The target was a SnoaL-like domain-containing protein from Enterobacterales, possibly a single domain of it: MNENPSIAVVLDALQRVVACSQHQPALIAELFSEDYRQQVDGKALDYAQFMQHMALLKQLTRSMALDIIAVAGQGEAVLTHHQVRVEKRDGGRSLVKVLAHFTVRDGKICACDELTQLLEGEHGDRDLGSRVSA

The starting design was an 87-residue minibinder: SSEEELRSIEEEMVRKADDPELRRKIRRTFRSFIRFLRELLAESEEEDEAERERKERLFQAFVDVFQRMAESGNFVFIPTRRRRRRR

The two are predicted to dock like this:
Amino acid sequence: MNENPSIAVVLDALQRVVACSQHQPALIAELFSEDYRQQVDGKALDYAQFMQHMALLKQLTRSMALDIIAVAGQGEAVLTHHQVRVEKRDGGRSLVKVLAHFTVRDGKICACDELTQLLEGEHGDRDLGSRVSA
Amino acid sequence: SSEEELRSIEEEMVRKADDPELRRKIRRTFRSFIRFLRELLAESEEEDEAERERKERLFQAFVDVFQRMAESGNFVFIPTRRRRRRR
């Protein structure tokens, strides 16, 4: 069977880092390179800002449930279409659709460019995918 | 347009696939990405030009990846997931 190891890394990150209720800096260091760069709806984050974003996201949310709708990959590139259902600690809920292009190098994610669409939730939830400060 | 390019690539990949199950996976995957592309572009009717250009850049990256897949003949997909109703 012909598998793409880059797909495996990305799925691992989505399922174990994003869809986990706790902030996991050691796991992020395992799956993401220190030169990681992310773009979310035009907002750029470096590795340190991504770490801050994930920490804040886990503080604001009780749970995040992932639905992976489609994945494709070739070489270092991985494309995903996925949804995240968020239960916020204040009791609010959000449903976010994500379209993402990941680059994997040497077994770690070094880049992600994504667009998000808030399908359900409050007006202010539109930046949940990129928020780095409260 | 990126949608027209994706559809052209989809047809090339379907022609190269020798297995009906693989052809179905190709069709489902492209449907998923094309539908989302349409939804994001529909949102952009009130957006400024920079935001629209950013979306088009990402869509072109998708085209490039799928084009490389079609050229290599190396098709790696995970099937579209069913929607879970109703909690």

The site lay mainly on the target's strands, where A70, A72, L79, L99 and L115 formed a nonpolar surface bordered by Q74, H81, K97, H101 and Q117. The binder covered it with its second and third helices, and a loop after the third helix ran beside target residues I69 to G73. All structures and binding outcomes here came from prediction rather than measurement. Each variant carried one edit and was compared with the working design, the best one up to that point.

The first edit was E to K at position 39, and according to the prediction this variant bound worse than the working design. E39, in the binder's second helix, had formed a salt bridge with target K97, whereas the lysine only grazed target Q117. Replacing an attractive pair with two positive charges was the likely cost. Binder L58 and F77 also lost contact with target E114 and A72, respectively. The glutamate was retained.

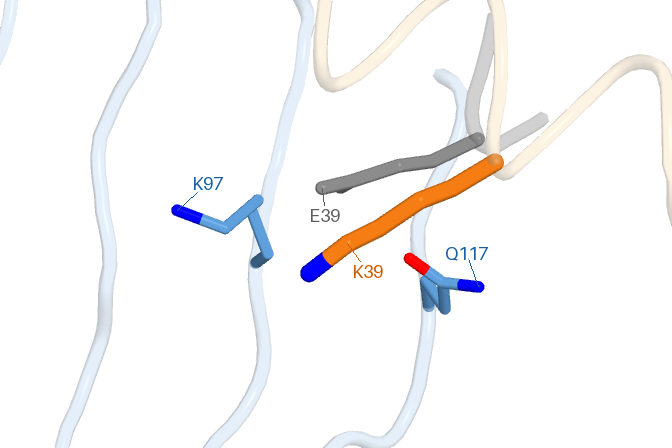
E to K at binder position 39, with the old side chain in gray, the new one in orange, and target K97 and Q117 in blue. Each close-up shows one of several predicted models, with close polar atoms joined by dashes; only those that persist from model to model count as bonds in the text.

With K to T at position 55, the binder was computed to bind about as strongly as the working design. K55, in the third helix, had rested against target L115, presumably through the hydrocarbon part of its side chain. Threonine kept that contact, and binder L58 gained one with target L99. The positive charge seemed dispensable, but with no advantage the edit was not adopted.

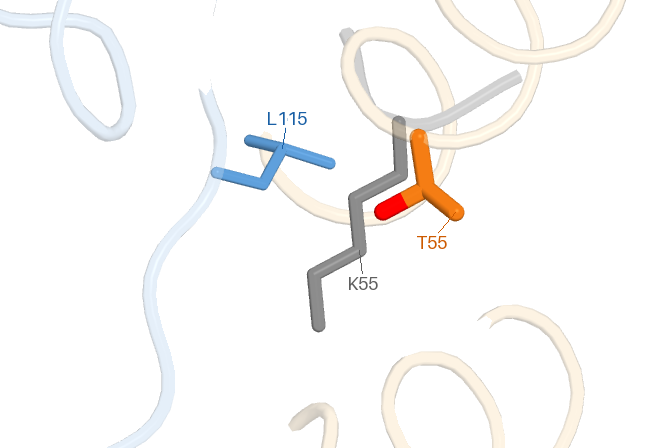
K to T at binder position 55, shown with target L115.

After V to N at position 76, the expected affinity rose sharply. In the binder's loop, V76 had touched target N4 and I7. Asparagine kept N4, gave up I7 and formed a backbone-to-backbone hydrogen bond with target G73, which binder M69 now also touched. Because the new bond involved the main chain, the benefit probably came from loop shape: asparagine readily adopts backbone angles that the branched valine disfavors. This variant became the working design.

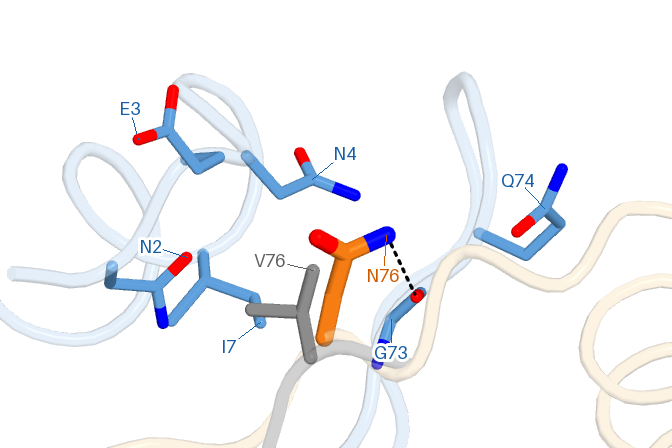
V to N at binder position 76, shown with target N2, E3, N4, I7, G73 and Q74.

In predicted binding, M to N at position 69 made the variant far inferior to the working design. M69, in the third helix, had lain across target A72, G73 and Q74. With asparagine, no reliable bound arrangement emerged, so new contacts could not be read. Alanine and glycine offer little side-chain surface, and a long, flexible, nonpolar residue probably covered them better than a short amide could. Methionine stayed.

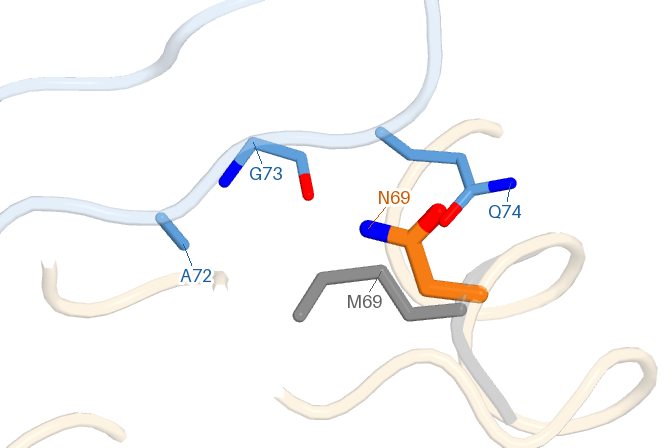
M to N at binder position 69, with the variant laid onto the earlier design's pose beside target A72, G73 and Q74.

The variant with K to I at position 55 was predicted to bind much like the working design. Isoleucine met target L115, as lysine and threonine had. Binder L58 and A61 gained contacts with target L99 and H101, while L40, F59 and F62 lost theirs with target L99, L115 and H101, respectively. Charged, polar and nonpolar residues had now fared alike, suggesting a tolerant position, and lysine was left in place.

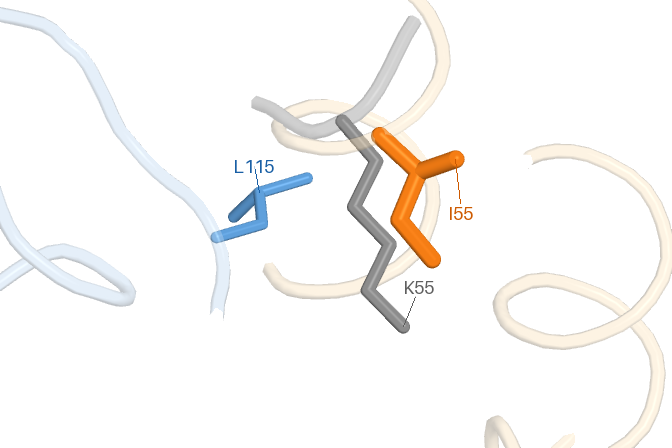
K to I at binder position 55, shown with target L115.

Changing I to F at position 78 gave weaker computed binding. Both side chains reached from the binder's loop to target L11 and V71, so the contacts did not explain the decline. A flat ring may simply have fitted less well than isoleucine between the target's helix and strand. The edit was discarded.

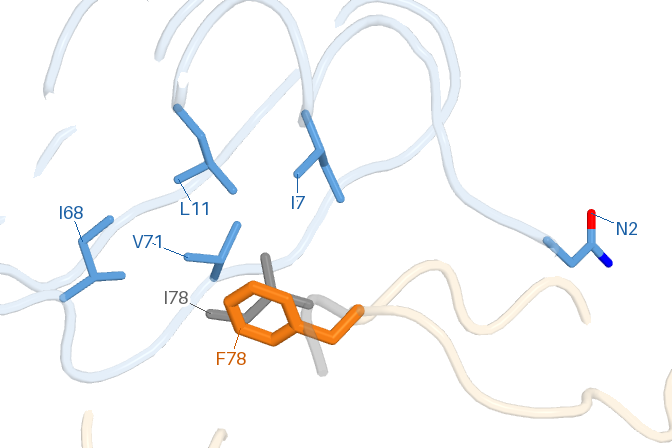
I to F at binder position 78, shown with target N2, I7, L11, I68 and V71.

With F to L at position 33, the expected affinity fell steeply. F33 had projected from the second helix into the middle of the site, touching target A70, L79, T80, H81 and L99. The leucine variant could not be placed on the target with confidence. Leucine is also hydrophobic, so the missing property was probably the breadth and shape of the aromatic ring. Phenylalanine remained.

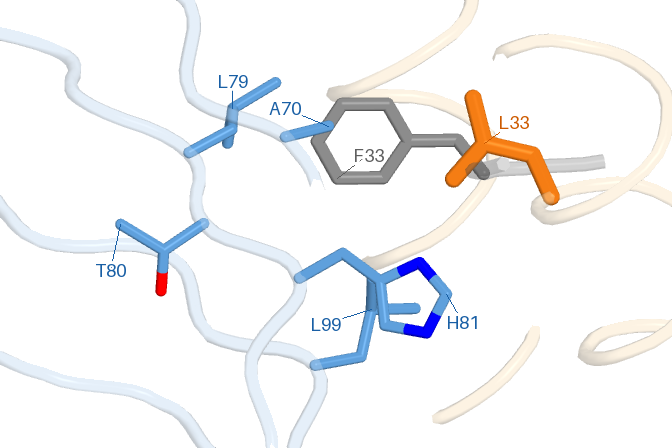
F to L at binder position 33, shown with target A70, L79, T80, H81 and L99.

R to F at position 68 left the binder well below the working design in modelled binding. R68, in the third helix, had leaned on target Q74, and had hydrogen-bonded to it in the starting design. The variant yielded no dependable complex. A rigid, nonpolar ring may have been ill suited to this polar border, although so modest a contact hardly accounted for so large a loss. Arginine was kept.

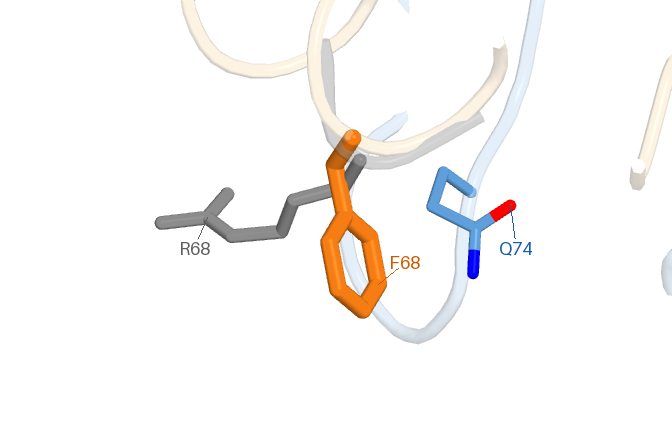
R to F at binder position 68, shown with target Q74.

According to the prediction, the variant with F to W at position 62 bound far worse. F62, in the third helix, had fitted against target L79, L99, A100 and H101, but tryptophan kept only the leucines. Binder F33 also lost target L79 and T80, and F36 lost target V98. The larger ring apparently did not fit the same space and unsettled the neighboring helix. It was not carried forward.

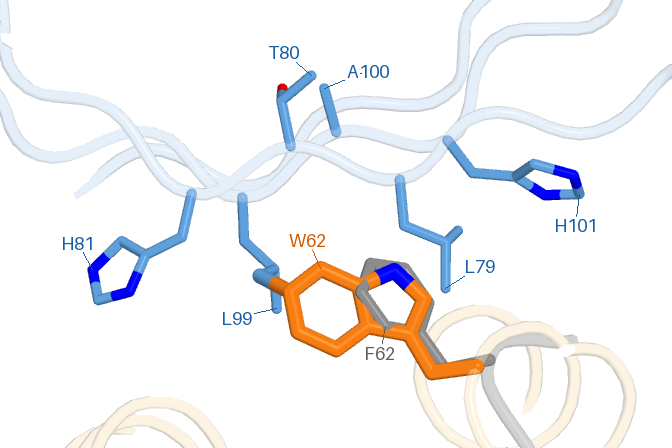
F to W at binder position 62, shown with target L79, T80, H81, L99, A100 and H101.

The edit F to W at position 66 gave much weaker computed binding. One turn further along the third helix, tryptophan touched target A72 and L79, just as F66 had. The differences lay elsewhere: binder F33 lost target L79 and T80, and L40 lost target L99. Extra bulk here may have propped the second helix away from the strands, even though the edited residue kept its own partners. The working design was unchanged.

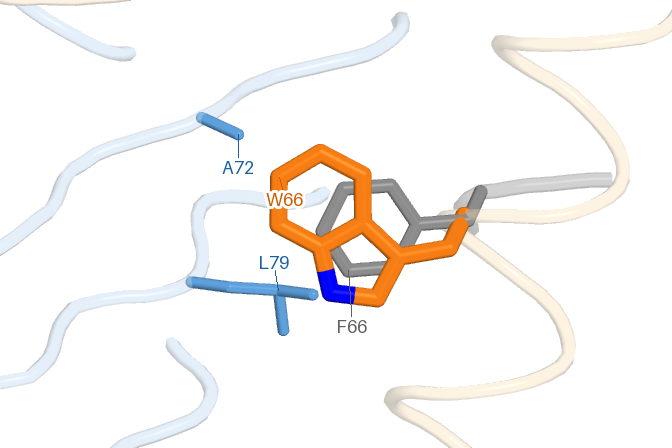
F to W at binder position 66, shown with target A72 and L79.

After F to H at position 62, the expected affinity dropped heavily. Like tryptophan, histidine kept target L79 and L99 but missed A100 and H101. Binder L40 and F59 lost target L99 and L115, respectively, although P79 in the loop gained target I7 and L11. Since a larger ring and a smaller, more polar one had both fared badly, the position seemed to call for phenylalanine's particular size and nonpolar surface. F62 stayed.

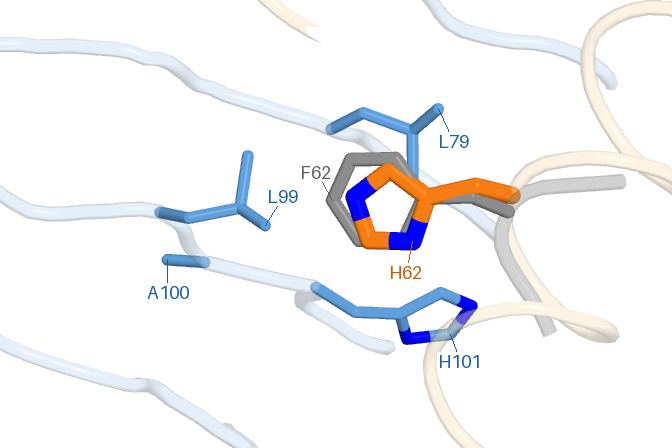
F to H at binder position 62, shown with target L79, L99, A100 and H101.

In predicted binding, E to G at position 43 was inferior to the working design. E43, in the second helix, had hydrogen-bonded to target Q117, while glycine made no lasting contact. Binder A61 gained target H101, and M69 lost target G73. The missing hydrogen bond and glycine's tendency to loosen helices could both have contributed, and this variant could not separate them. The edit was dropped.

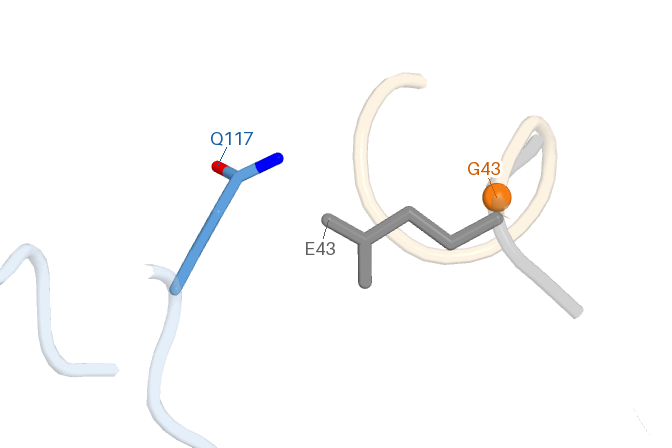
E to G at binder position 43, shown with target Q117.

The variant with F to L at position 77 was predicted to bind better than the working design. This loop residue touched target A72 both before and after, and the only other difference was that binder M69 lost target Q74. The contacts therefore did not explain the gain, though a smaller nonpolar side chain may have let the loop settle more comfortably. The variant, now carrying N76 and L77, became the working design.

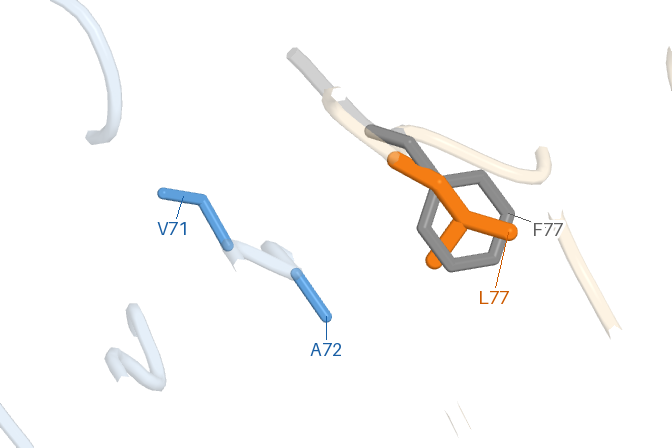
F to L at binder position 77, shown with target V71 and A72.

Changing T to V at position 29 gave stronger computed binding. T29, one turn before F33 in the second helix, had only brushed target A70, and valine lightly touched both A70 and V71. Valine has nearly the shape of threonine, with a methyl group in place of the hydroxyl. It probably suited these nonpolar surroundings better, although such faint contacts left the reason uncertain. The edit joined the working design.

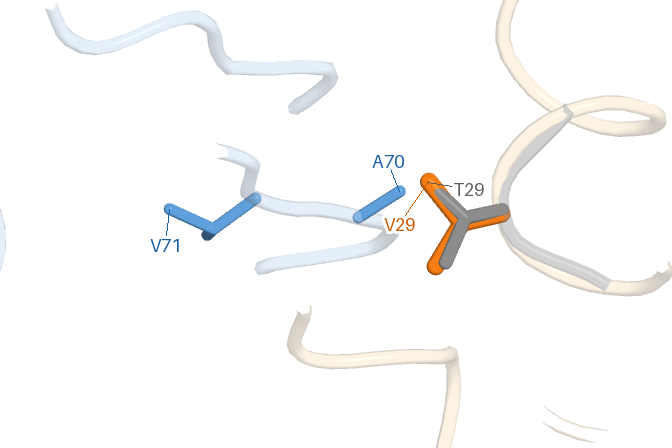
T to V at binder position 29, shown with target A70 and V71.

With L to W at position 77, the expected affinity decreased greatly. Tryptophan still reached target A72, but binder R68 lost its contact with target Q74, binder S72 lost its hydrogen bond to the same residue, and L40 lost target L99. The order of leucine, then phenylalanine, then tryptophan suggested limited room, with a bulky ring displacing the nearby end of the third helix. Leucine was retained.

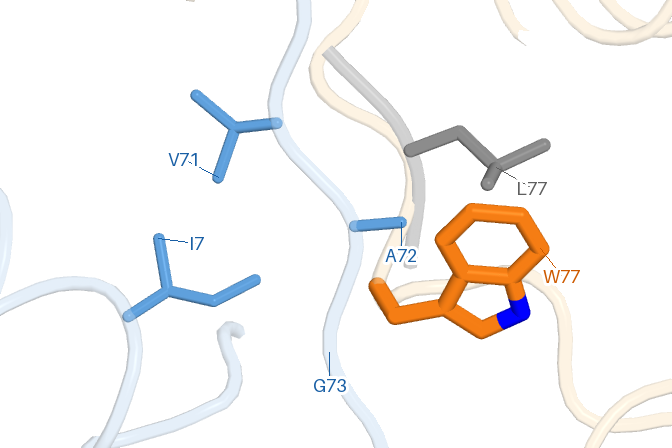
L to W at binder position 77, with the old binder laid onto the new pose beside target I7, V71, A72 and G73.

M to H at position 69 made the binder far inferior in modelled binding. Methionine had been covering target A72 and G73, and with histidine, as with asparagine, no convincing bound structure was obtained. Both replacements were more polar and less flexible, consistent with a preference for a pliable nonpolar chain over this patch. M69 was kept.

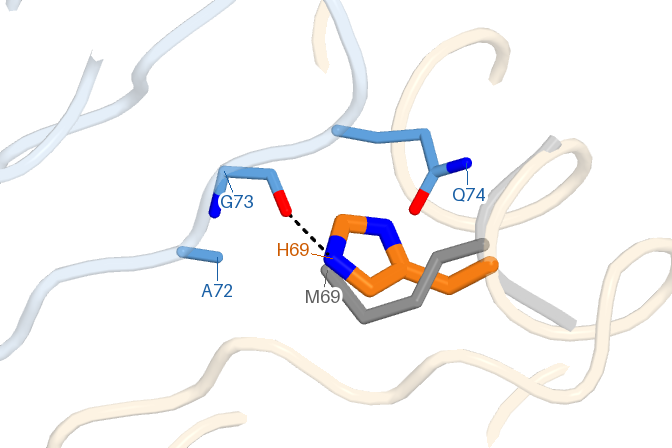
M to H at binder position 69, shown with target A72, G73 and Q74.

According to the prediction, the variant with V to K at position 65 bound worse. V65, in the third helix, had touched target L79, and lysine extended to H101 as well. Binder S32 gained a backbone hydrogen bond with target H81, and F36 gained target L115 and T116. However, F33 lost target A70 and T80, and L40 lost target L99. A long, charged residue beside the nonpolar center probably shifted the helices, and the added contacts did not compensate. Valine remained.

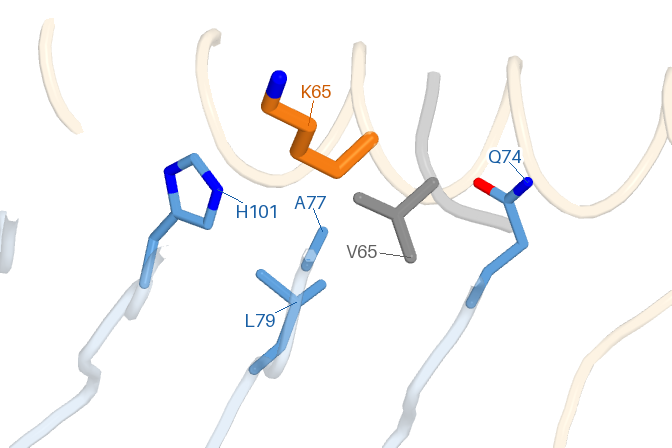
V to K at binder position 65, shown with target Q74, A77, L79 and H101.

The best design overall combined V to N at position 76, F to L at position 77 and T to V at position 29. Its interface was modelled with confidence, and it was predicted to bind far better than the starting design.

Its sequence was: SSEEELRSIEEEMVRKADDPELRRKIRRVFRSFIRFLRELLAESEEEDEAERERKERLFQAFVDVFQRMAESGNFNLIPTRRRRRRR

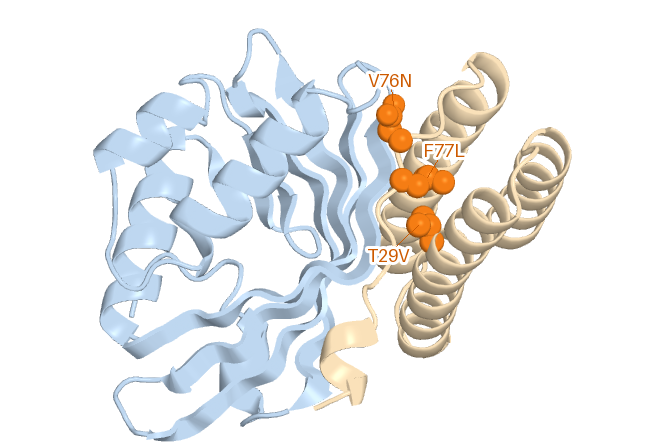
The final complex, with the target in pale blue, the binder in pale orange and the side chains that differ from the start as orange spheres.

Taken together, the predictions favored a closely fitted nonpolar core over target A70, A72, L79 and L99. They favored phenylalanine at binder positions 33, 62 and 66, flexible methionine at 69, and valine over a more polar residue at 29 and 65. Binder F36, L40, L58 and F59 extended this core toward target L115, but were never varied. At the border, the predictions favored glutamates at 39 and 43, facing target K97 and Q117, and arginine at 68 beside target Q74, while position 55 tolerated varied chemistry. In the loop, they favored asparagine at 76, with its backbone bonded to target G73, and the aliphatic leucine and isoleucine at 77 and 78. The changes to avoid, by the same predictions, were shrinking F33, putting tryptophan at 62, 66 or 77, adding rings at 68 or 78, placing polar or charged residues at 62, 65 or 69, removing the side chain at 43, and setting a positive charge opposite target K97.